A nanobody against an alphaproteobacterial oxidoreductase

The starting design was a 119-residue nanobody, modelled lying across several strands and neighbouring loops of an oxidoreductase from Alphaproteobacteria. Every structure and every effect on binding described here was computed, not measured.

Target sequence: MPTVLAEFTDLPGTQAAVGRSGGHVVVADRPEGAAGGAGLGFNGAQLLALALGACLCNDLRYLAHRRGVAIATLSVRVALQLDGDPVVATSAELTVDCRLADGSPGLALIDEARDSSMVALTLARGIPVTITPRA

Starting nanobody, numbered sequentially along the chain: QVQLQESGGGLVQAGGSLRLSCAASGTISDNDYLGWYRQAPGKQREWVAGILAGGRTAYADFVKGRFTISRDNAKNTVFLQMNSLKPEDTAVYYCNRYDLLKFETDEPWGKGTQVTVSS

Co-folded model of the target and the binder:
């Protein structure tokens, strides 16, 4: 049962946060001028949309590898809708353009990925989230 | 570990300009957040400006667009262009690296470069 860890701390001199997971980093911030934000990185909604897109891109690459086919081009657009007080995400739409090396569309890959993409499936069912102050 | 050396300080009249340089001994990685700091006598060291590997920059409020941090990857060098200098900018200026993966600022700090702004 794998656990994925991410950690965040202050980016020195700013109100932005630097996050890490494994050997990779991101910077998180609010838009420049928004309550002290400097626009140095993604906000939370952007990271959620990016997680949806990144997971789908990776799923398509795993599936292509398993099927022995080559993807020539791959692009994914994510539209995440926000509403409410407090603001939450209410829906997401992913649009996929996948072309195989033989010039054909990757429709079978997309169909299989739709049924197995971890972030999309997780959002569709929801998960418990606990926020605890450190003692 | 990358070593950083500051240069370019000097004496300048108020309203003048200086360009500070921070030369790295090795390759600056994508995980390096490079910054300029300053310390006036009897005061704590304070952050002035920072630059991320992708080129995004941030500045302390007290520089109000007078200073510009930049980098030249071909020369492994970070710069601080300081315009419209004021006597209160007088300080030793330091360059340092924050490792984004380790959440650590490098130790020890360099010797810095003195900037003195006369009235």
């Amino acid at each position: 049962m794998p656990t994925v860890l991410a950690e965040f701390t202050d980016l020195p001199g700013t109100q932005a946060a630097v996050g890490r997971s494994g050997g990779h980093v991101v910077v998180a911030d609010r838009p420049e001028g928004a309550a002290g934000g400097a626009g140095l990185g993604f906000n939370g909604a952007q990271l959620l949309a990016l997680a949806l897109g990144a997971c789908l891109c990776n799923d398509l690459r795993y599936l292509a590898h398993r099927r022995g086919v080559a993807i020539a081009t791959l692009s994914v657009r994510v539209a995440l809708q926000l509403d409410g007080d407090p603001v939450v995400a209410t829906s997401a739409e992913l649009t996929v353009d996948c072309r195989l090396a033989d010039g054909s569309p990757g429709l079978a890959l997309i169909d299989e990925a739709r049924d197995s993409s971890m972030v999309a499936l997780t959002l569709a069912r929801g998960i418990p989230v606990t926020i605890t102050p450190r003692a | 570990q990358v070593q950083l050396q500051e240069s370019g300080g000097g004496l300048v009249q108020a309203g003048g300009s200086l360009r500070l340089s921070c030369a790295a001994s090795g390759t600056i990685s994508d995980n390096d957040y490079l910054g300029w700091y300053r310390q006036a006598p009897g005061k704590q060291r304070e952050w002035v400006a920072g630059i991320l590997a992708g080129g995004r920059t941030a500045y302390a409020d007290f520089v109000k667009g007078r200073f510009t941090i930049s980098r030249d990857n071909a020369k492994n060098t970070v710069f601080l262009q300081m315009n419209s200098l004021k006597p209160e900018d007088t300080a030793v200026y330091y360059c340092n690296r924050y490792d984004l993966l380790k959440f650590e600022t490098d130790e020890p700090w360099g010797k810095g470069t003195q900037v003195t702004v006369s009235s």

CDR3 covered the strands. Its Phe103 lay against target Glu7, Phe8, Thr9, Val18 and Arg20, while Leu100 met Val18 and Val25. Leu101 touched Gly23 and Val25 and hydrogen-bonded through its backbone to Arg20. The target loop from Leu11 to Thr14 was held by Tyr33 of CDR1, Tyr98 of CDR3 and framework Trp47. In CDR2, Leu52 reached target Leu11 and Val27, and Arg56 and Ala58 rested on Leu40. Each step made substitutions in the parent, meaning the best design up to that point.

Step 1 combined p.Tyr33Ile, p.Leu52Lys and p.Phe103Leu, and scored far below the parent. No reliable pose emerged. Tyr33 had covered target Leu11 and Pro12 and hydrogen-bonded to the Pro12 backbone, which an isoleucine side chain cannot do. Lysine brought charge to a hydrophobic spot, and leucine offered the strands less surface than Phe103. Any of these could have been responsible.

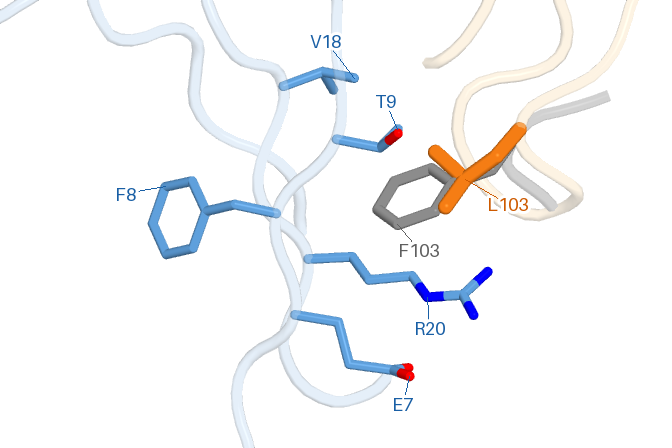
The p.Phe103Leu substitution laid onto the parent's pose near target Glu7 to Thr9, Val18 and Arg20, with the old side chain gray, the new one orange and the target blue. Throughout, dashed lines are the polar contacts of just the one model drawn; some don't hold up in repeat predictions, and the text doesn't count them.

In step 2, p.Leu100Glu with p.Phe103Leu was expected to hurt binding badly. The model could not place the nanobody with confidence. Burying a carboxylate where Leu100 had met target Val18 and Val25 would be costly, and the ring at 103 was gone too, so the two effects could not be separated.

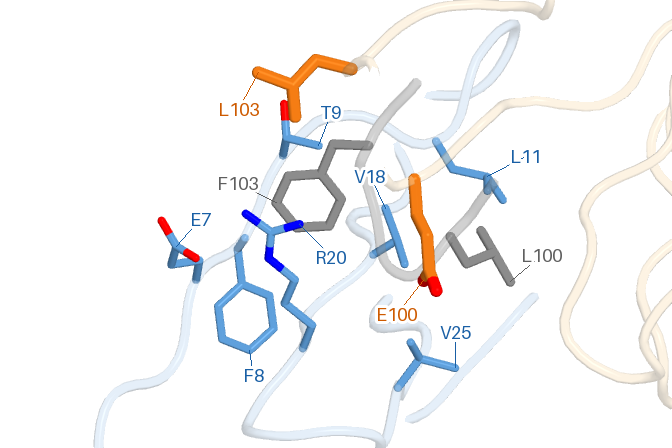
The p.Phe103Leu and p.Leu100Glu substitutions laid onto the parent's pose, with target Thr9, Val18, Arg20 and Val25.

Step 3 paired p.Tyr33Lys with p.Thr57Ile and fell far below the parent. The pose became uncertain. Thr57 had only grazed target Leu40, so I would suspect position 33 first, where a flexible, charged chain replaced a ring fitted against Leu11 and Pro12.

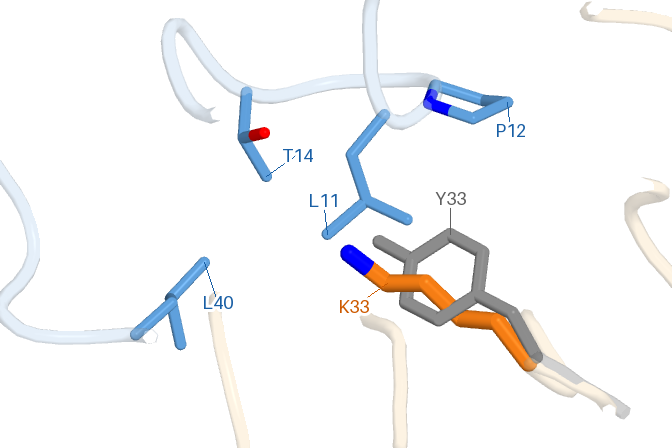
The p.Tyr33Lys substitution laid onto the parent's pose, with target Leu11, Pro12, Thr14 and Leu40.

For step 4, p.Tyr33Thr, p.Leu52Ile and p.Arg56Gln together brought a large predicted loss. There was no dependable complex to inspect. Threonine was probably too short to reach target Pro12 as tyrosine had, and isoleucine moved the branch point of the side chain facing Leu11 and Val27. Glutamine may also have missed Arg56's hydrogen bond to the Gly39 backbone.

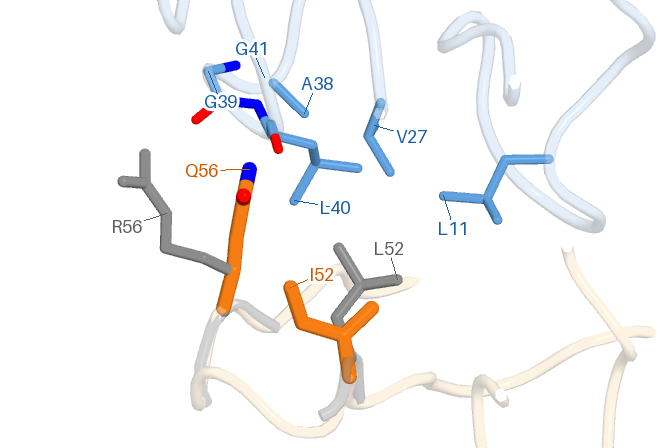
The p.Arg56Gln and p.Leu52Ile substitutions laid onto the parent's pose, with target Leu11, Val27, Gly39 and Leu40.

Step 5, p.Leu100Phe plus p.Phe103Glu, scored far below the parent. Its placement was unreliable. Glutamate at 103 might have paired with target Arg20, but it also put a negative charge near Glu7 and gave up a broad nonpolar face. The larger ring at 100 may have added crowding against Val18 and Val25.

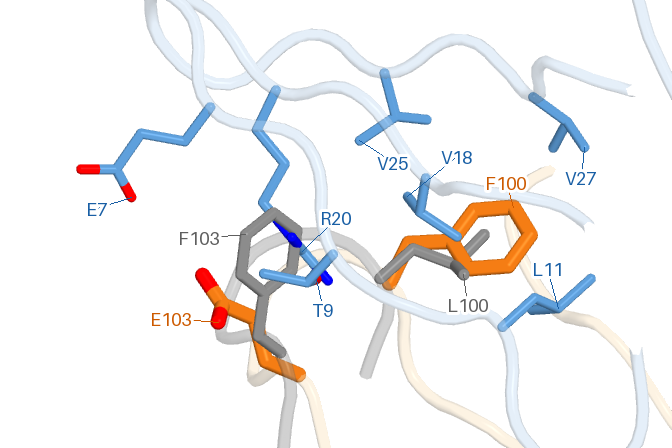
The p.Phe103Glu and p.Leu100Phe substitutions, with target Glu7, Thr9, Val18, Arg20 and Val25.

The lone substitution in step 6, p.Lys102Asn, scored level with the parent and was not kept. Lysine and asparagine both just brushed target Arg20, suggesting that little depended on the positive charge at this peripheral position.

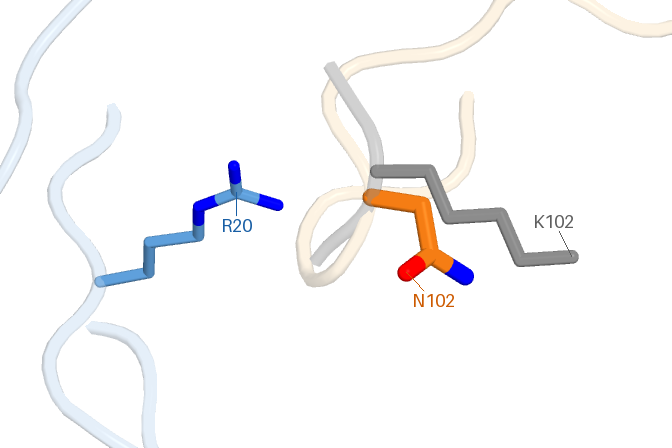
The p.Lys102Asn substitution beside target Arg20.

Step 7 brought in p.Arg56Tyr, p.Ala58Gly and p.Tyr98Ser, a set expected to hurt severely. No trustworthy pose remained. Glycine removed the methyl group that had met target Leu40, serine removed the ring on Pro12, and tyrosine replaced the arginine bonded to Gly39. Support for two target loops was plausibly weakened at once.

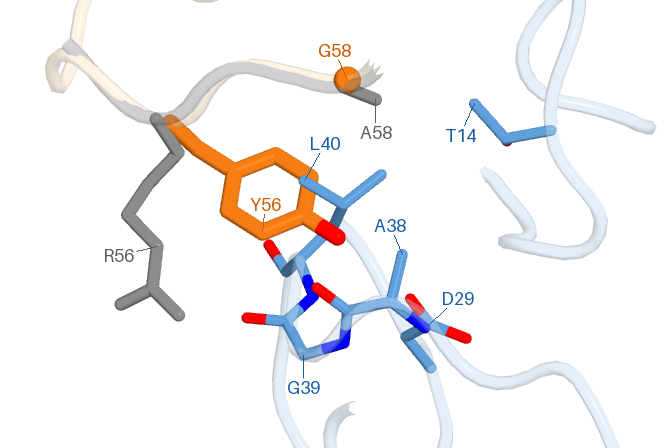
The p.Arg56Tyr and p.Ala58Gly substitutions laid onto the parent's pose, with target Thr14, Asp29, Gly39 and Leu40.

With p.Thr57Ser and p.Phe103Trp, step 8 scored above the parent and replaced it. Trp103 covered the same target residues as phenylalanine had, Glu7 to Thr9, Val18 and Arg20. Ser57 stayed at the fringe of Leu40, and nanobody Leu52 lost touch with target Leu11. A broad aromatic face evidently suited the strands, but the contacts did not explain the gain or show which substitution supplied it.

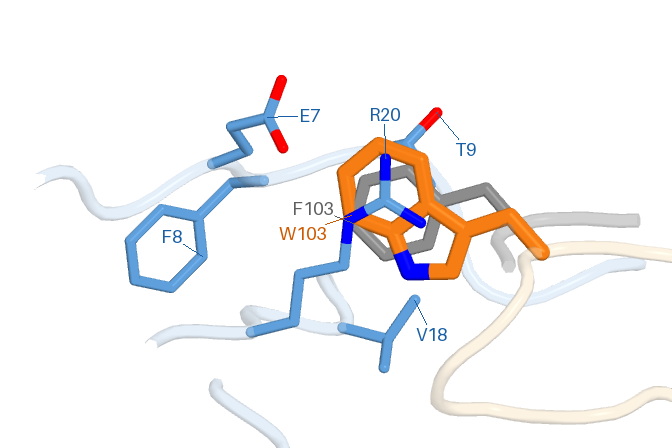
The p.Phe103Trp substitution against target Glu7, Phe8, Thr9, Val18 and Arg20.

Step 9 tried p.Tyr98Trp alone, which scored below the new parent. Like the tyrosine, the indole rested only on target Pro12. Nanobody Leu52 and Leu100 gained contact with target Leu11, but Trp103 came away from Glu7 and Phe8. In this background, the larger ring seemed to shift CDR3 at the expense of its hold on that strand.

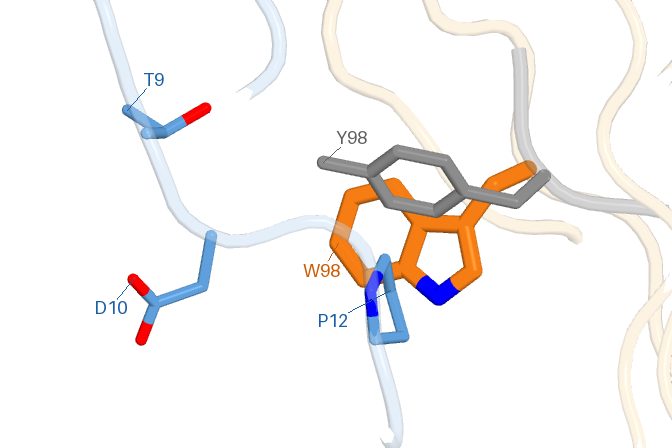
The p.Tyr98Trp substitution near target Thr9, Asp10 and Pro12.

In step 10, p.Asp106Ser was expected to help, and it was carried forward. Neither side chain at this CDR3 position made a lasting contact with the target. Removing the charge may have affected the loop's conformation or the wider electrostatics, but the contacts offered no explanation.

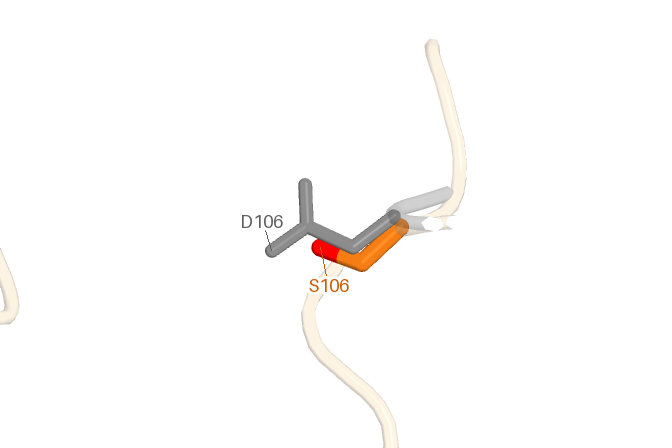
The p.Asp106Ser substitution, with no target residue close enough to draw.

Step 11 changed CDR1 with p.Asn31Ile and p.Tyr33Val, and came out far below the parent. The nanobody had no convincing placement. Asn31 had only skimmed target Val25, whereas Tyr33 had supplied packing and a hydrogen bond at Pro12. The small valine was therefore the likelier cause, though it was not tested alone.

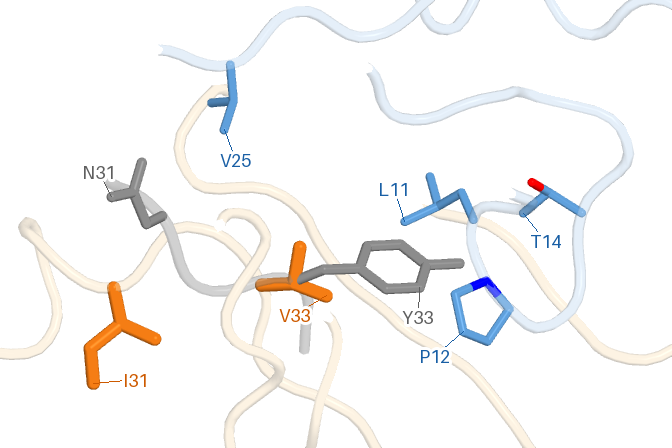
The p.Tyr33Val and p.Asn31Ile substitutions, with target Leu11, Pro12, Thr14 and Val25.

The pair in step 12, p.Tyr33Leu and p.Arg56Ile, was predicted to hurt greatly. Confidence in the pose was lost. By then Arg56 simply lay against target Leu40, without its earlier hydrogen bond, and the shorter isoleucine may have fitted there poorly. Leucine kept position 33 hydrophobic but lacked the flat ring and hydroxyl, hinting that nonpolar bulk was not enough beside Pro12.

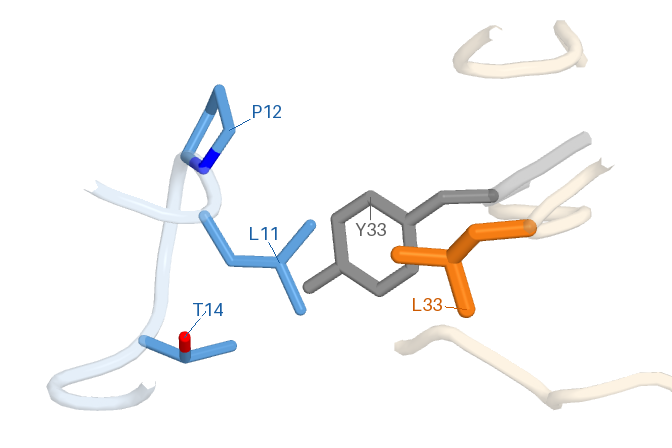
The p.Tyr33Leu substitution near target Leu11, Pro12 and Thr14.

Step 13 introduced p.Asn31Leu, p.Tyr98Trp and p.Lys102Arg, scored above the parent and took its place. Leu31 settled onto target Val25, giving it a nonpolar partner. Trp98 now spread beyond Pro12 to Thr9, Leu11 and Val18, and nanobody Leu52 regained target Leu11, while Arg102 remained marginal at Arg20. The tryptophan that had hurt in step 9 thus sat differently here. Its fit apparently depended on the residues at 31, 102 or 106, and no single substitution could be credited.

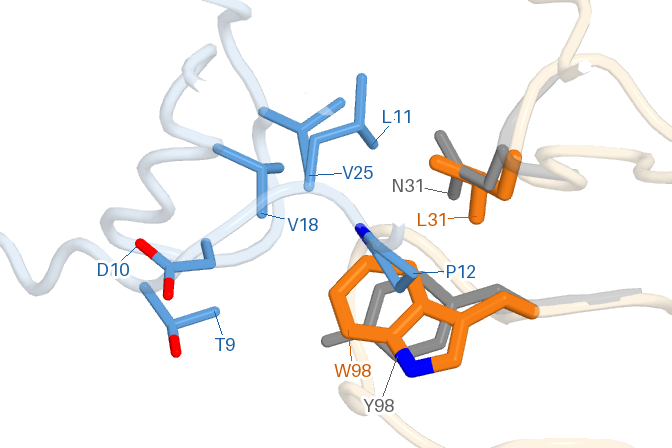
The p.Tyr98Trp and p.Asn31Leu substitutions, with target Thr9, Leu11, Pro12, Val18 and Val25.

Step 14 restored starting residues through p.Trp98Tyr, p.Arg102Lys and p.Trp103Phe, and scored below the parent. Tyr98 reached only target Pro12, giving up Thr9, Leu11 and Val18. Lys102 made a backbone hydrogen bond to Arg20, and Phe103 added Gly19 to its contacts, but these apparently did not compensate. The smaller footprint at 98 was the most plausible cause.

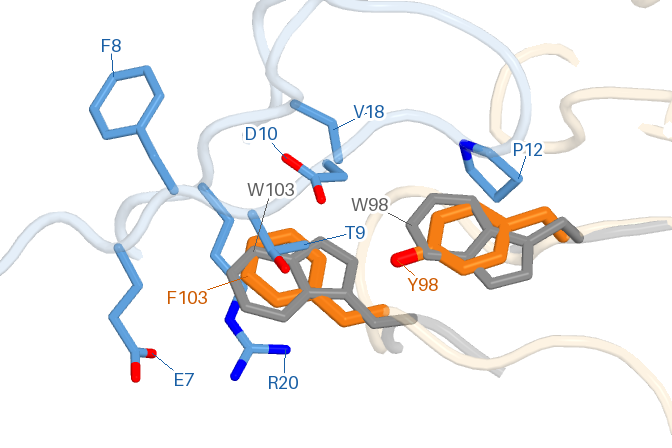
The p.Trp103Phe and p.Trp98Tyr substitutions, with target Glu7 to Asp10, Pro12, Val18 and Arg20.

In step 15, p.Trp103Phe by itself made no appreciable predicted difference, and the parent stayed. Phenylalanine kept the strand contacts and added target Gly19. Nanobody Arg102 gained a backbone hydrogen bond to Arg20, while Trp98 lost target Leu11. Either ring therefore served in this background, which pointed to positions 98 and 102 for the loss in step 14.

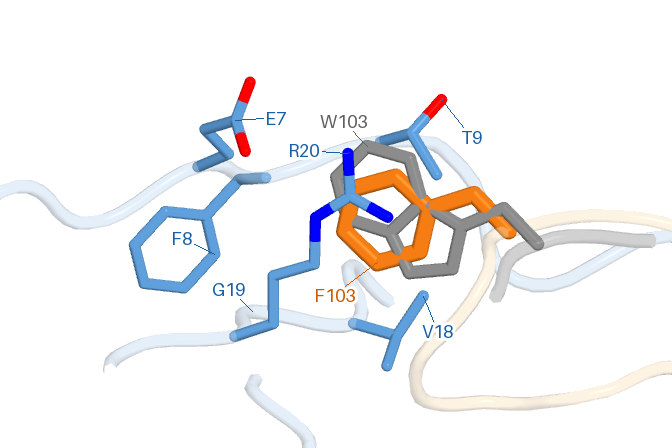
The p.Trp103Phe substitution against target Glu7 to Thr9 and Val18 to Arg20.

The best design overall came from step 13 and carried p.Asn31Leu, p.Thr57Ser, p.Tyr98Trp, p.Lys102Arg, p.Phe103Trp and p.Asp106Ser. It scored far above the start, although its predicted interface was only moderately confident.

Final nanobody: QVQLQESGGGLVQAGGSLRLSCAASGTISDLDYLGWYRQAPGKQREWVAGILAGGRSAYADFVKGRFTISRDNAKNTVFLQMNSLKPEDTAVYYCNRWDLLRWETSEPWGKGTQVTVSS

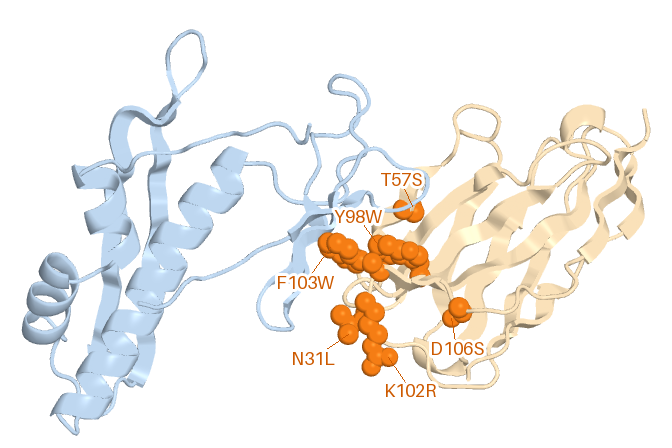
The whole final complex, with the target pale blue, the nanobody pale orange and side chains that differ from the start as orange spheres.

For this target, the predictions favored aromatic and aliphatic side chains spread over the strands and adjoining loops. Nanobody position 103 suited phenylalanine or tryptophan, lying across target Glu7 to Thr9, Val18 and Arg20. Position 33 was best left as tyrosine, covering Leu11 and Pro12 and bonding to the Pro12 backbone. Every variant that replaced it lost the pose, though always alongside other substitutions. Position 98 favored a ring on Pro12, with tryptophan preferred only in the background where it also reached Thr9 and Val18.

Around those rings, the best model kept nanobody leucines at 31, 100 and 101 on target Val25, Leu52 on Leu11 and Val27, and Arg56 and Ala58 on Leu40. Nanobody Trp47 on target Gly13 and Thr14, like Leu101, was never varied. Position 102 was tolerant, and serine was favored over aspartate at 106. The predictions argued against combinations that put charge at the packed positions 33, 52, 100 or 103, or that traded the rings at 33, 98 or 103 for small or aliphatic side chains.